# Mutating a minibinder against a Thermus transporter

A methionine on a β-strand stood out in the binding site of this target, a transporter from Thermus: both a helix and a strand of the 64-residue starting minibinder rested on it. All structures and binding effects here were predicted by computation, and none was measured.

Target sequence: MRRWIGLLFLLALASAQVVREGWVRFSPGPNAAAYLTLENPGDLPLRLVGARTPVAERVELHETFMREVEGKKVMGMRPVPFLEVPPKGRVELKPGGYHFMLLGLKRPLKAGEEVELDLLFAGGKVLKVVLPVEAR

Starting binder: MSEESKKLIVELIEIMELYGPGDPKLLEEKAKKIKEELKKRGIDVEIKYEKYKDTYFYYFIINE

The two are predicted to dock like this:
Amino acid sequence: MRRWIGLLFLLALASAQVVREGWVRFSPGPNAAAYLTLENPGDLPLRLVGARTPVAERVELHETFMREVEGKKVMGMRPVPFLEVPPKGRVELKPGGYHFMLLGLKRPLKAGEEVELDLLFAGGKVLKVVLPVEAR
Amino acid sequence: MSEESKKLIVELIEIMELYGPGDPKLLEEKAKKIKEELKKRGIDVEIKYEKYKDTYFYYFIINE
Repeated sequence: MRRWIGLLFLLALASAQVVREGWVRFSPGPNAAAYLTLENPGDLPLRLVGARTPVAERVELHETFMREVEGKKVMGMRPVPFLEVPPKGRVELKPGGYHFMLLGLKRPLKAGEEVELDLLFAGGKVLKVVLPVEAR
Repeated sequence: MSEESKKLIVELIEIMELYGPGDPKLLEEKAKKIKEELKKRGIDVEIKYEKYKDTYFYYFIINE
């Protein structure tokens, strides 16, 4: 057991433990969606500003919305500049809500493979995660 | 709205999150069958497009 290293590694692992329930929907292309829950165990707010992945040209943070305009339901997507995770809080990226769009896939994504995703935070912090591709 | 119609709306969300933003032709192709099924159930779906960078965002206008 690495007690002192475990404490420092716990800070690094706390960054890794910030993400749970992550997955990417399988996609023949040109794009894909990624979902996860981002937890903040710390005492300071975290601000997620974006992501990157080697499997796509770019990644954008989007929100699916539904609202009523002049008596009609409108359902769409829009870009989101950042998501803030309060201290000791969490934010969920899930179908029908907030999500990452992996734009310009360099190849199809098949169920059962894994995708690397770098989560980018304000202040320059990067959290690397690996998400399963799932047929959901 | 019926449970079948709600399921079809969820499928439209899944298509939107899978293919958009992107090529309007591809989105129309993928949504065609679902729009037809909704129309049989009295629900008219119109697709609108908004320019976004080198591509398009789209949204559904749902009329019951």

That methionine was target M75. Below, residues belong to the binder unless marked as the target's. Each variant was built on and compared with the template, the best design up to that point.

## F to Y at position 57, I to V at position 61

Predicted affinity was lower with this pair. On the second strand, Y57 hydrogen-bonded to target E60 but gave up the phenylalanine's packing on target M77 and R78. Y52 lost its hold on that same glutamate, suggesting competition. V61 still touched target K72.

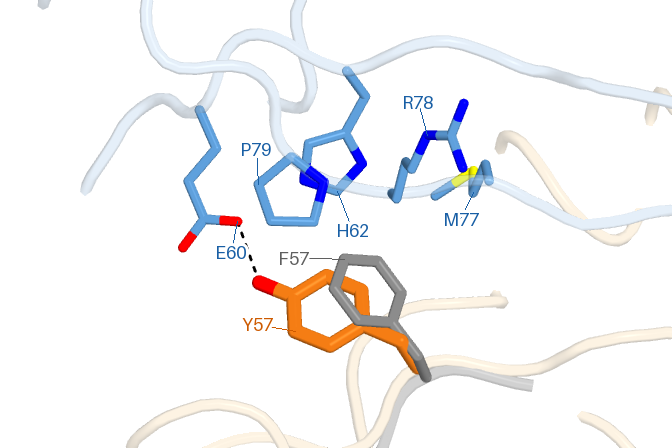
F to Y at position 57 near target E60 and M77, with the old side chain gray, the new one orange and target residues blue. In every panel, a dashed line is a polar contact in that particular model; the text counts only contacts that most of the models share.

## P to K at position 21, N to D at position 63

These loop mutations gave higher predicted affinity and entered the template. K21 kept the proline's backbone hydrogen bond to target N31 and added a salt bridge to target E60, despite lying near target R58. D63 added another to target K72. Complementary charges probably helped, though neither mutation was tested alone.

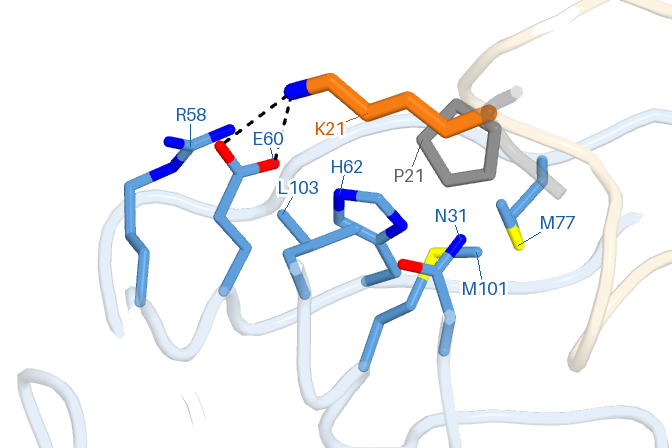
P to K at position 21, with target N31, R58 and E60.

## M to F at position 16, L to N at position 18, L to V at position 26

Predicted affinity fell sharply. F16 kept the methionine's partners, but N18 exchanged packing on target A32 for hydrogen bonds to the target backbone, and the shorter V26 no longer reached target P30. Lost nonpolar contact may have been the cost.

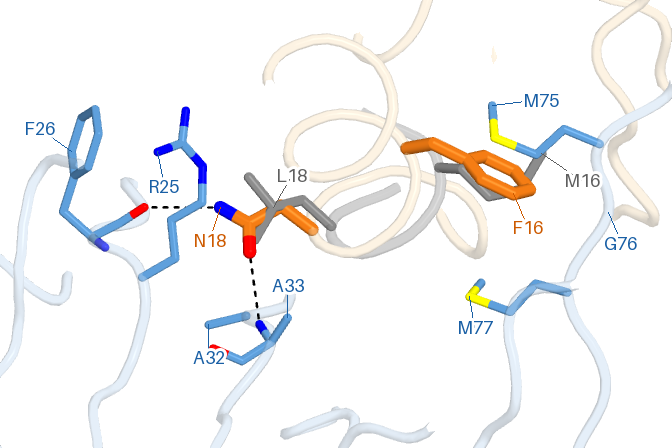
L to N at position 18 and M to F at position 16, with target A32 and M75.

## I to H at position 13, G to I at position 20

This variant had much lower predicted affinity. H13 stayed on target M75 and hydrogen-bonded to target T64, while E17 lost its bonds to target T64 and G96. The histidine may have displaced the glutamate, outweighing a new backbone bond from I20 to target N31.

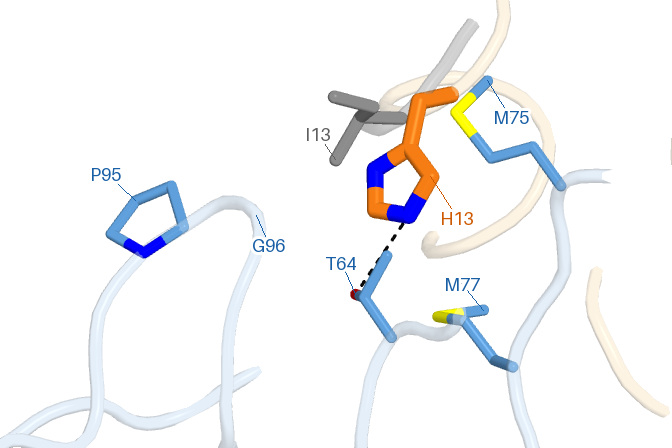
I to H at position 13, beside target T64 and M75.

## E to H at position 14, D to N at position 44, F to L at position 57

Predicted affinity was higher, and all three mutations were carried forward. On the first helix, H14 replaced a salt bridge to target R25 with a hydrogen bond, and I13 gained contact with target G96. Position 44 stayed off the interface and position 57 only grazed it. These contacts did not clearly explain the gain.

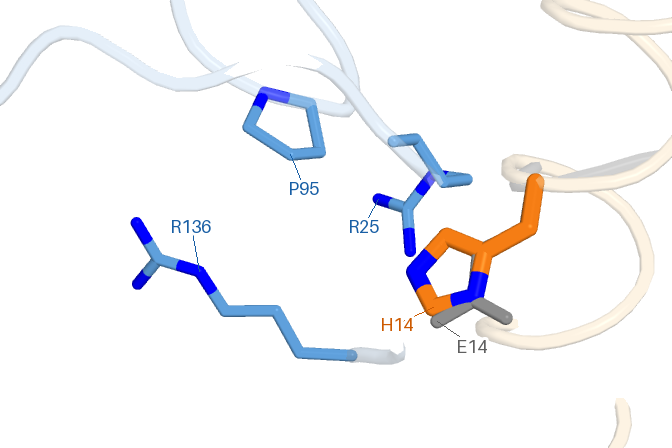
E to H at position 14, with target R25 and P95.

## I to Y at position 13, K to N at position 21, I to M at position 62

Together these lowered predicted affinity greatly. Neutral N21 lost the salt bridge to target E60, Y13 touched target T64 instead of G96, and M62 lost target M66. E17 also lost its bond to target T64, leaving several plausible causes.

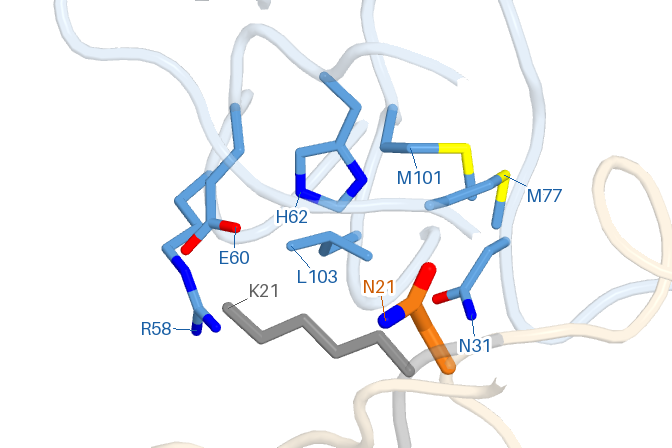
K to N at position 21, near target N31 and E60.

## H to E at position 14, L to Q at position 18

The result was far lower predicted affinity. E14 recovered its salt bridge to target R25, and Q18 hydrogen-bonded to target R25, F26 and S27. Polar groups must shed water to form such bonds, so they may have been a poor exchange for leucine's packing.

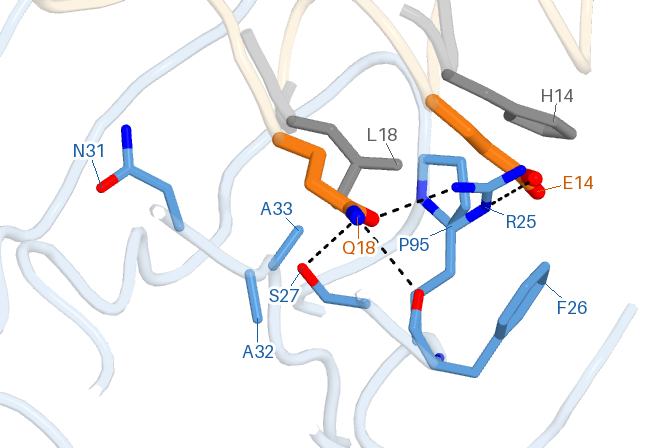
L to Q at position 18 and H to E at position 14, with target R25 and S27.

## M to F at position 16, E to M at position 17

Predicted affinity dropped steeply. M17 packed on target M77, H99 and M101 but could not reproduce the glutamate's hydrogen bonds to target Y35, T64 and G96. F16 came away from target M75 and M77, so the helix lost both polar and nonpolar anchors.

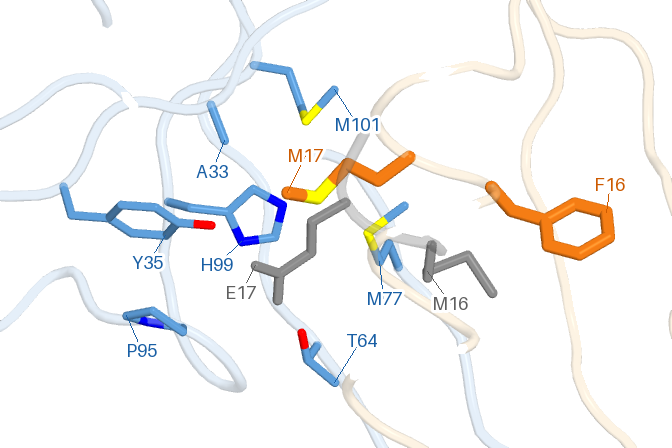
E to M at position 17 and M to F at position 16, with target Y35, T64 and M77.

## L to F at position 18, I to R at position 61, I to F at position 62

This combination was much lower in predicted affinity. F18 touched more of the target than leucine had, R61 kept the same partners, and F62 lost target M66. Arginine beside target K72 may have been unfavorable, but the contacts left the size of the drop unexplained.

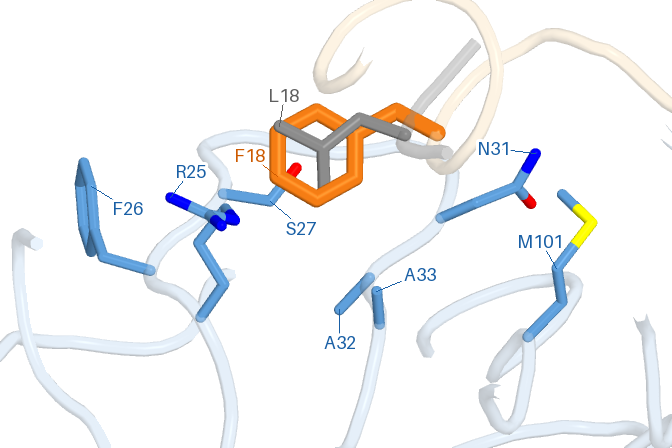
L to F at position 18, among target R25, S27 and A32.

## L to Y at position 18, I to Y at position 62

With two tyrosines, predicted affinity was far lower. Y18 moved from target A32 toward S27 and P28 of the target loop. Y62 kept its backbone pairing but lost target M66 and M75, suggesting that isoleucine fitted those methionines better.

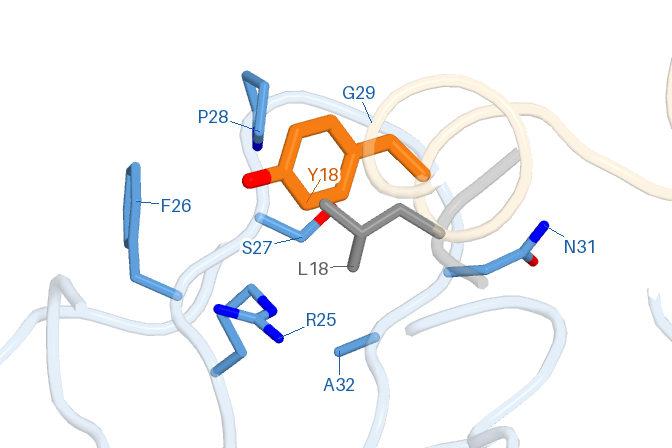
L to Y at position 18, with target S27, P28 and A32.

## L to E at position 18, Y to H at position 58

Predicted affinity went down. E18 bonded to target N31 through its backbone but abandoned the leucine's packing on target R25 and A32, perhaps because a carboxylate resists burial. H58, like the tyrosine, only brushed the target.

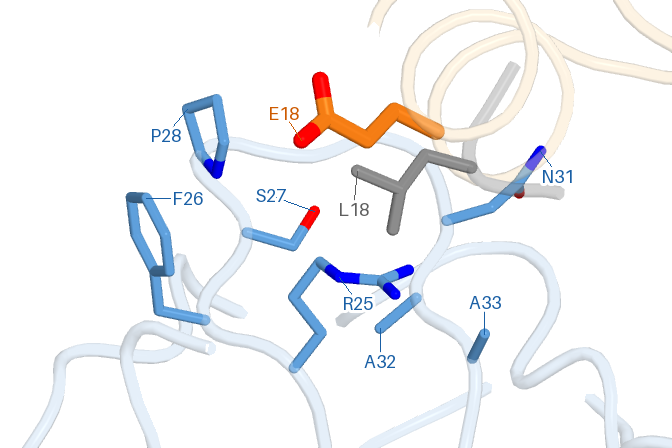
L to E at position 18, near target R25, N31 and A32.

## I to L at position 13, K to P at position 21

These mutations gave lower predicted affinity. L13 retained the isoleucine's contacts, whereas restoring proline removed the salt bridge to target E60. Y52 regained its hydrogen bond to that glutamate, apparently without making up the difference.

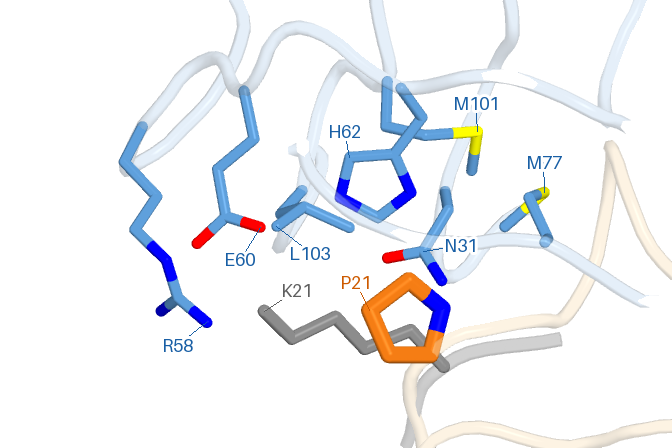
K to P at position 21, with target E60, H62 and L103.

## M to R at position 16, L to W at position 18, I to Y at position 62

A large fall in predicted affinity followed. R16 put a charge against target M75 and M77, W18 left target R25 and A32 for the adjoining loop, and Y62 lost its methionine contacts. E17 lost two hydrogen bonds, possibly because the added bulk moved the helix.

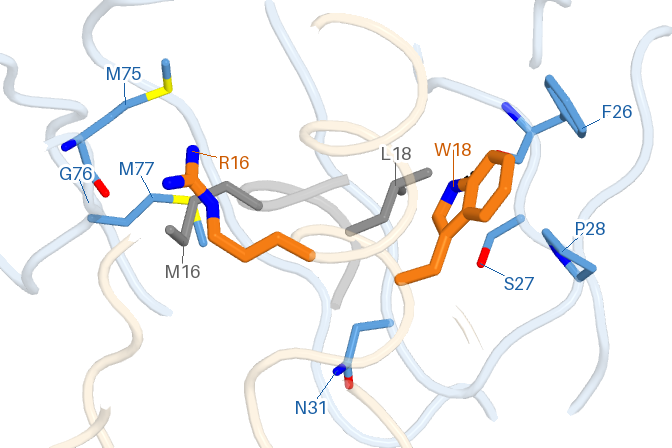
L to W at position 18 and M to R at position 16, with target F26, P28 and M75.

## E to W at position 17, L to P at position 18, L to Y at position 26

Predicted affinity was much lower, and the binder could not be placed reliably, leaving its contacts unknown. Tryptophan removed a hydrogen-bonding carboxylate and proline tends to disrupt helices; either could have contributed.

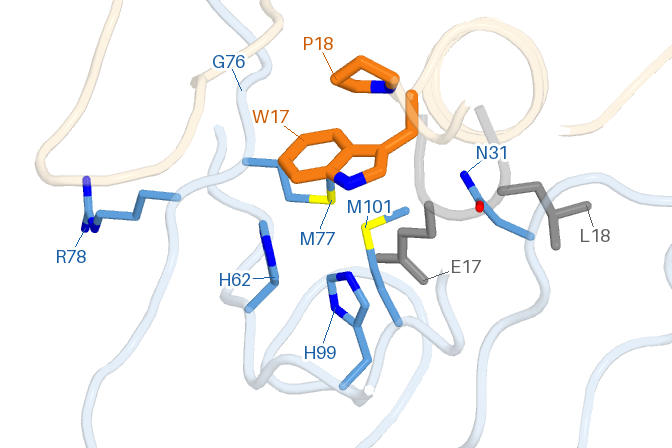
E to W at position 17 and L to P at position 18, overlaid on the template's pose near target N31, M77 and H99.

## K to M at position 30, Y to P at position 58

Predicted affinity rose, and this variant became the template. Position 30 made no lasting target contact before or after. Where tyrosine had only skimmed the target, P58 formed a backbone hydrogen bond with target M77, extending the strand pairing, perhaps by restraining the backbone. The binder also shifted: I9 reached target M75, V10 met target T64 and G96, and H14 left target R25.

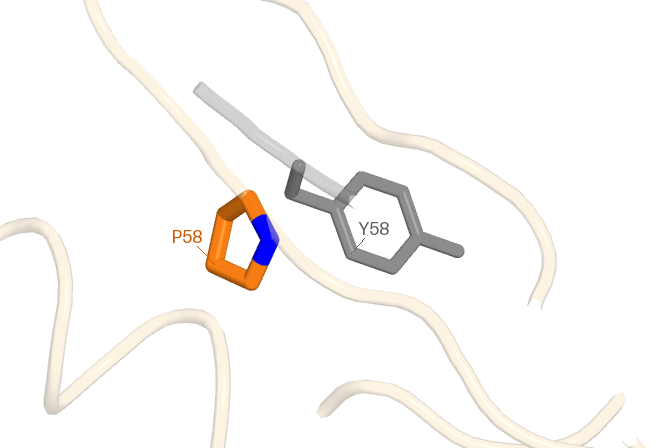
Y to P at position 58, with no target residue near enough to draw.

## I to E at position 9, E to D at position 17

This pair left predicted affinity far lower. The binder moved, and the shorter D17 bonded to target Y35, T64 and G96 instead of target H62 and H99. E9 gained a salt bridge to target K73 but put a charge on nonpolar target M75, probably a poor match.

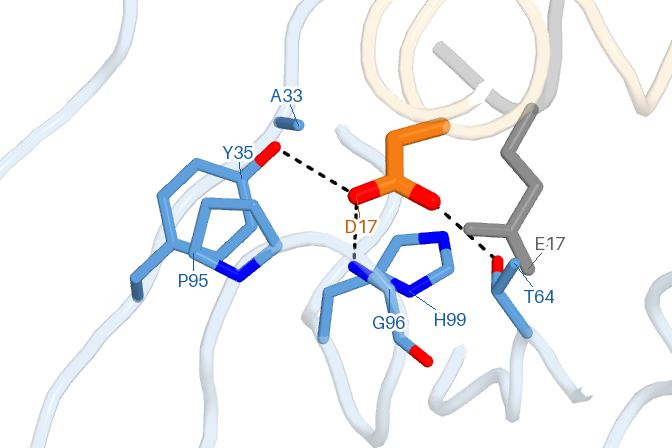
E to D at position 17 near target Y35, T64 and H99, with the old binder overlaid on the new pose.

## E to L at position 11, I to F at position 62

Predicted affinity came out lower. L11 lost the salt bridge to target R25. F62 added contact with target M66, but the binder shifted and I9 and V10 lost their packing, which may have outweighed that addition.

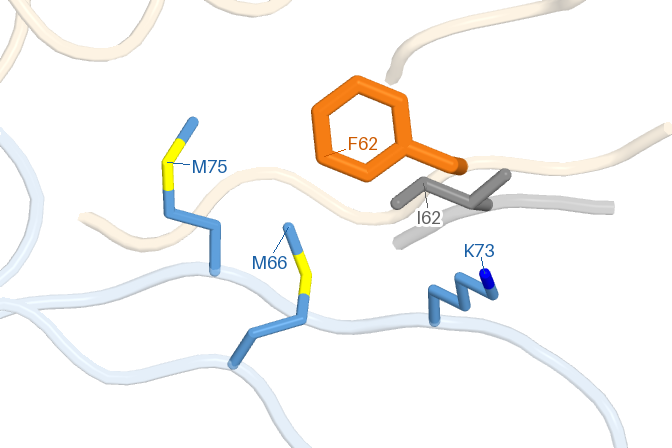
I to F at position 62, with target M66, K73 and M75.

## E to F at position 17, L to K at position 57

These mutations made predicted affinity much lower. F17 kept packing on target M77 and M101 but could not hydrogen-bond to target H62 and H99. K57 left target P79 and bonded to the backbone of target M77, while P58 lost its bond there. Both losses plausibly mattered.

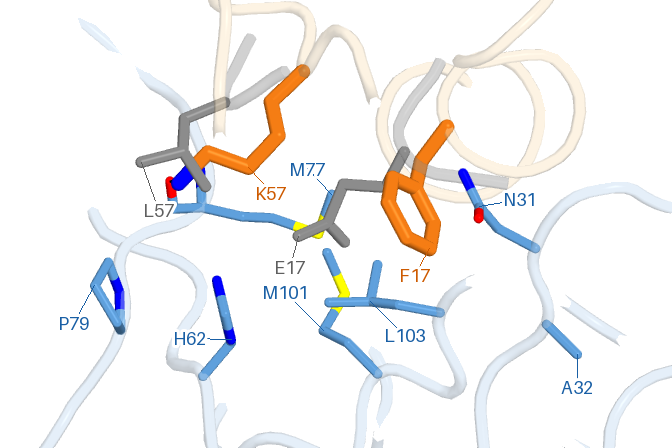
E to F at position 17 and L to K at position 57, with target H62, M77 and P79.

## The final design

The best design was the variant that introduced M30 and P58, which also carried H14, K21, N44, L57 and D63. Its predicted affinity was far higher than the starting binder's, and its interface was modelled with confidence.

Final binder: MSEESKKLIVELIHIMELYGKGDPKLLEEMAKKIKEELKKRGINVEIKYEKYKDTYLPYFIIDE

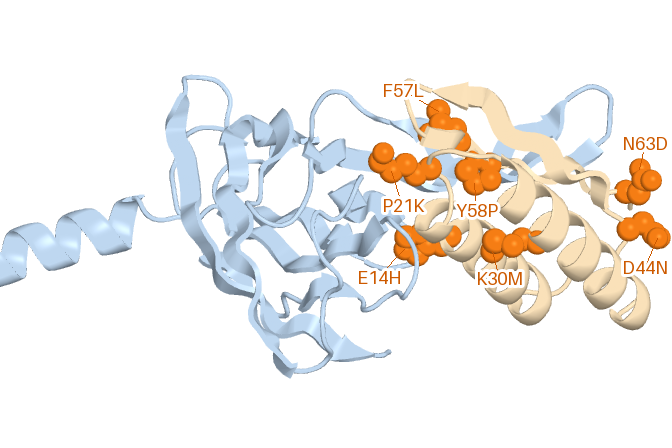
The final complex, with the target pale blue, the binder pale orange and side chains changed from the start as orange spheres.

## What the predictions favored

The predictions favored a strand pairing with target M77, M75 and K73 through the backbones of P58, F60 and I62. Aliphatic I9, I13 and I62 covered target M75. On the helix, glutamate was preferred at position 17, where it finally bonded to target H62 and H99, and leucine at position 18, against target S27 and A32. Complementary charges ringed the final interface: E11 with target R25, K21 with target E57 (target E60 in earlier poses), D63 with target K72 and E64 with target K73.

The predictions disfavored shortening or neutralizing E17, polar or aromatic residues at position 18, aromatics at position 62, replacing I13 or M16, and removing the charge at position 21. Every variant combined mutations, so these preferences were inferred from recurring patterns rather than isolated effects.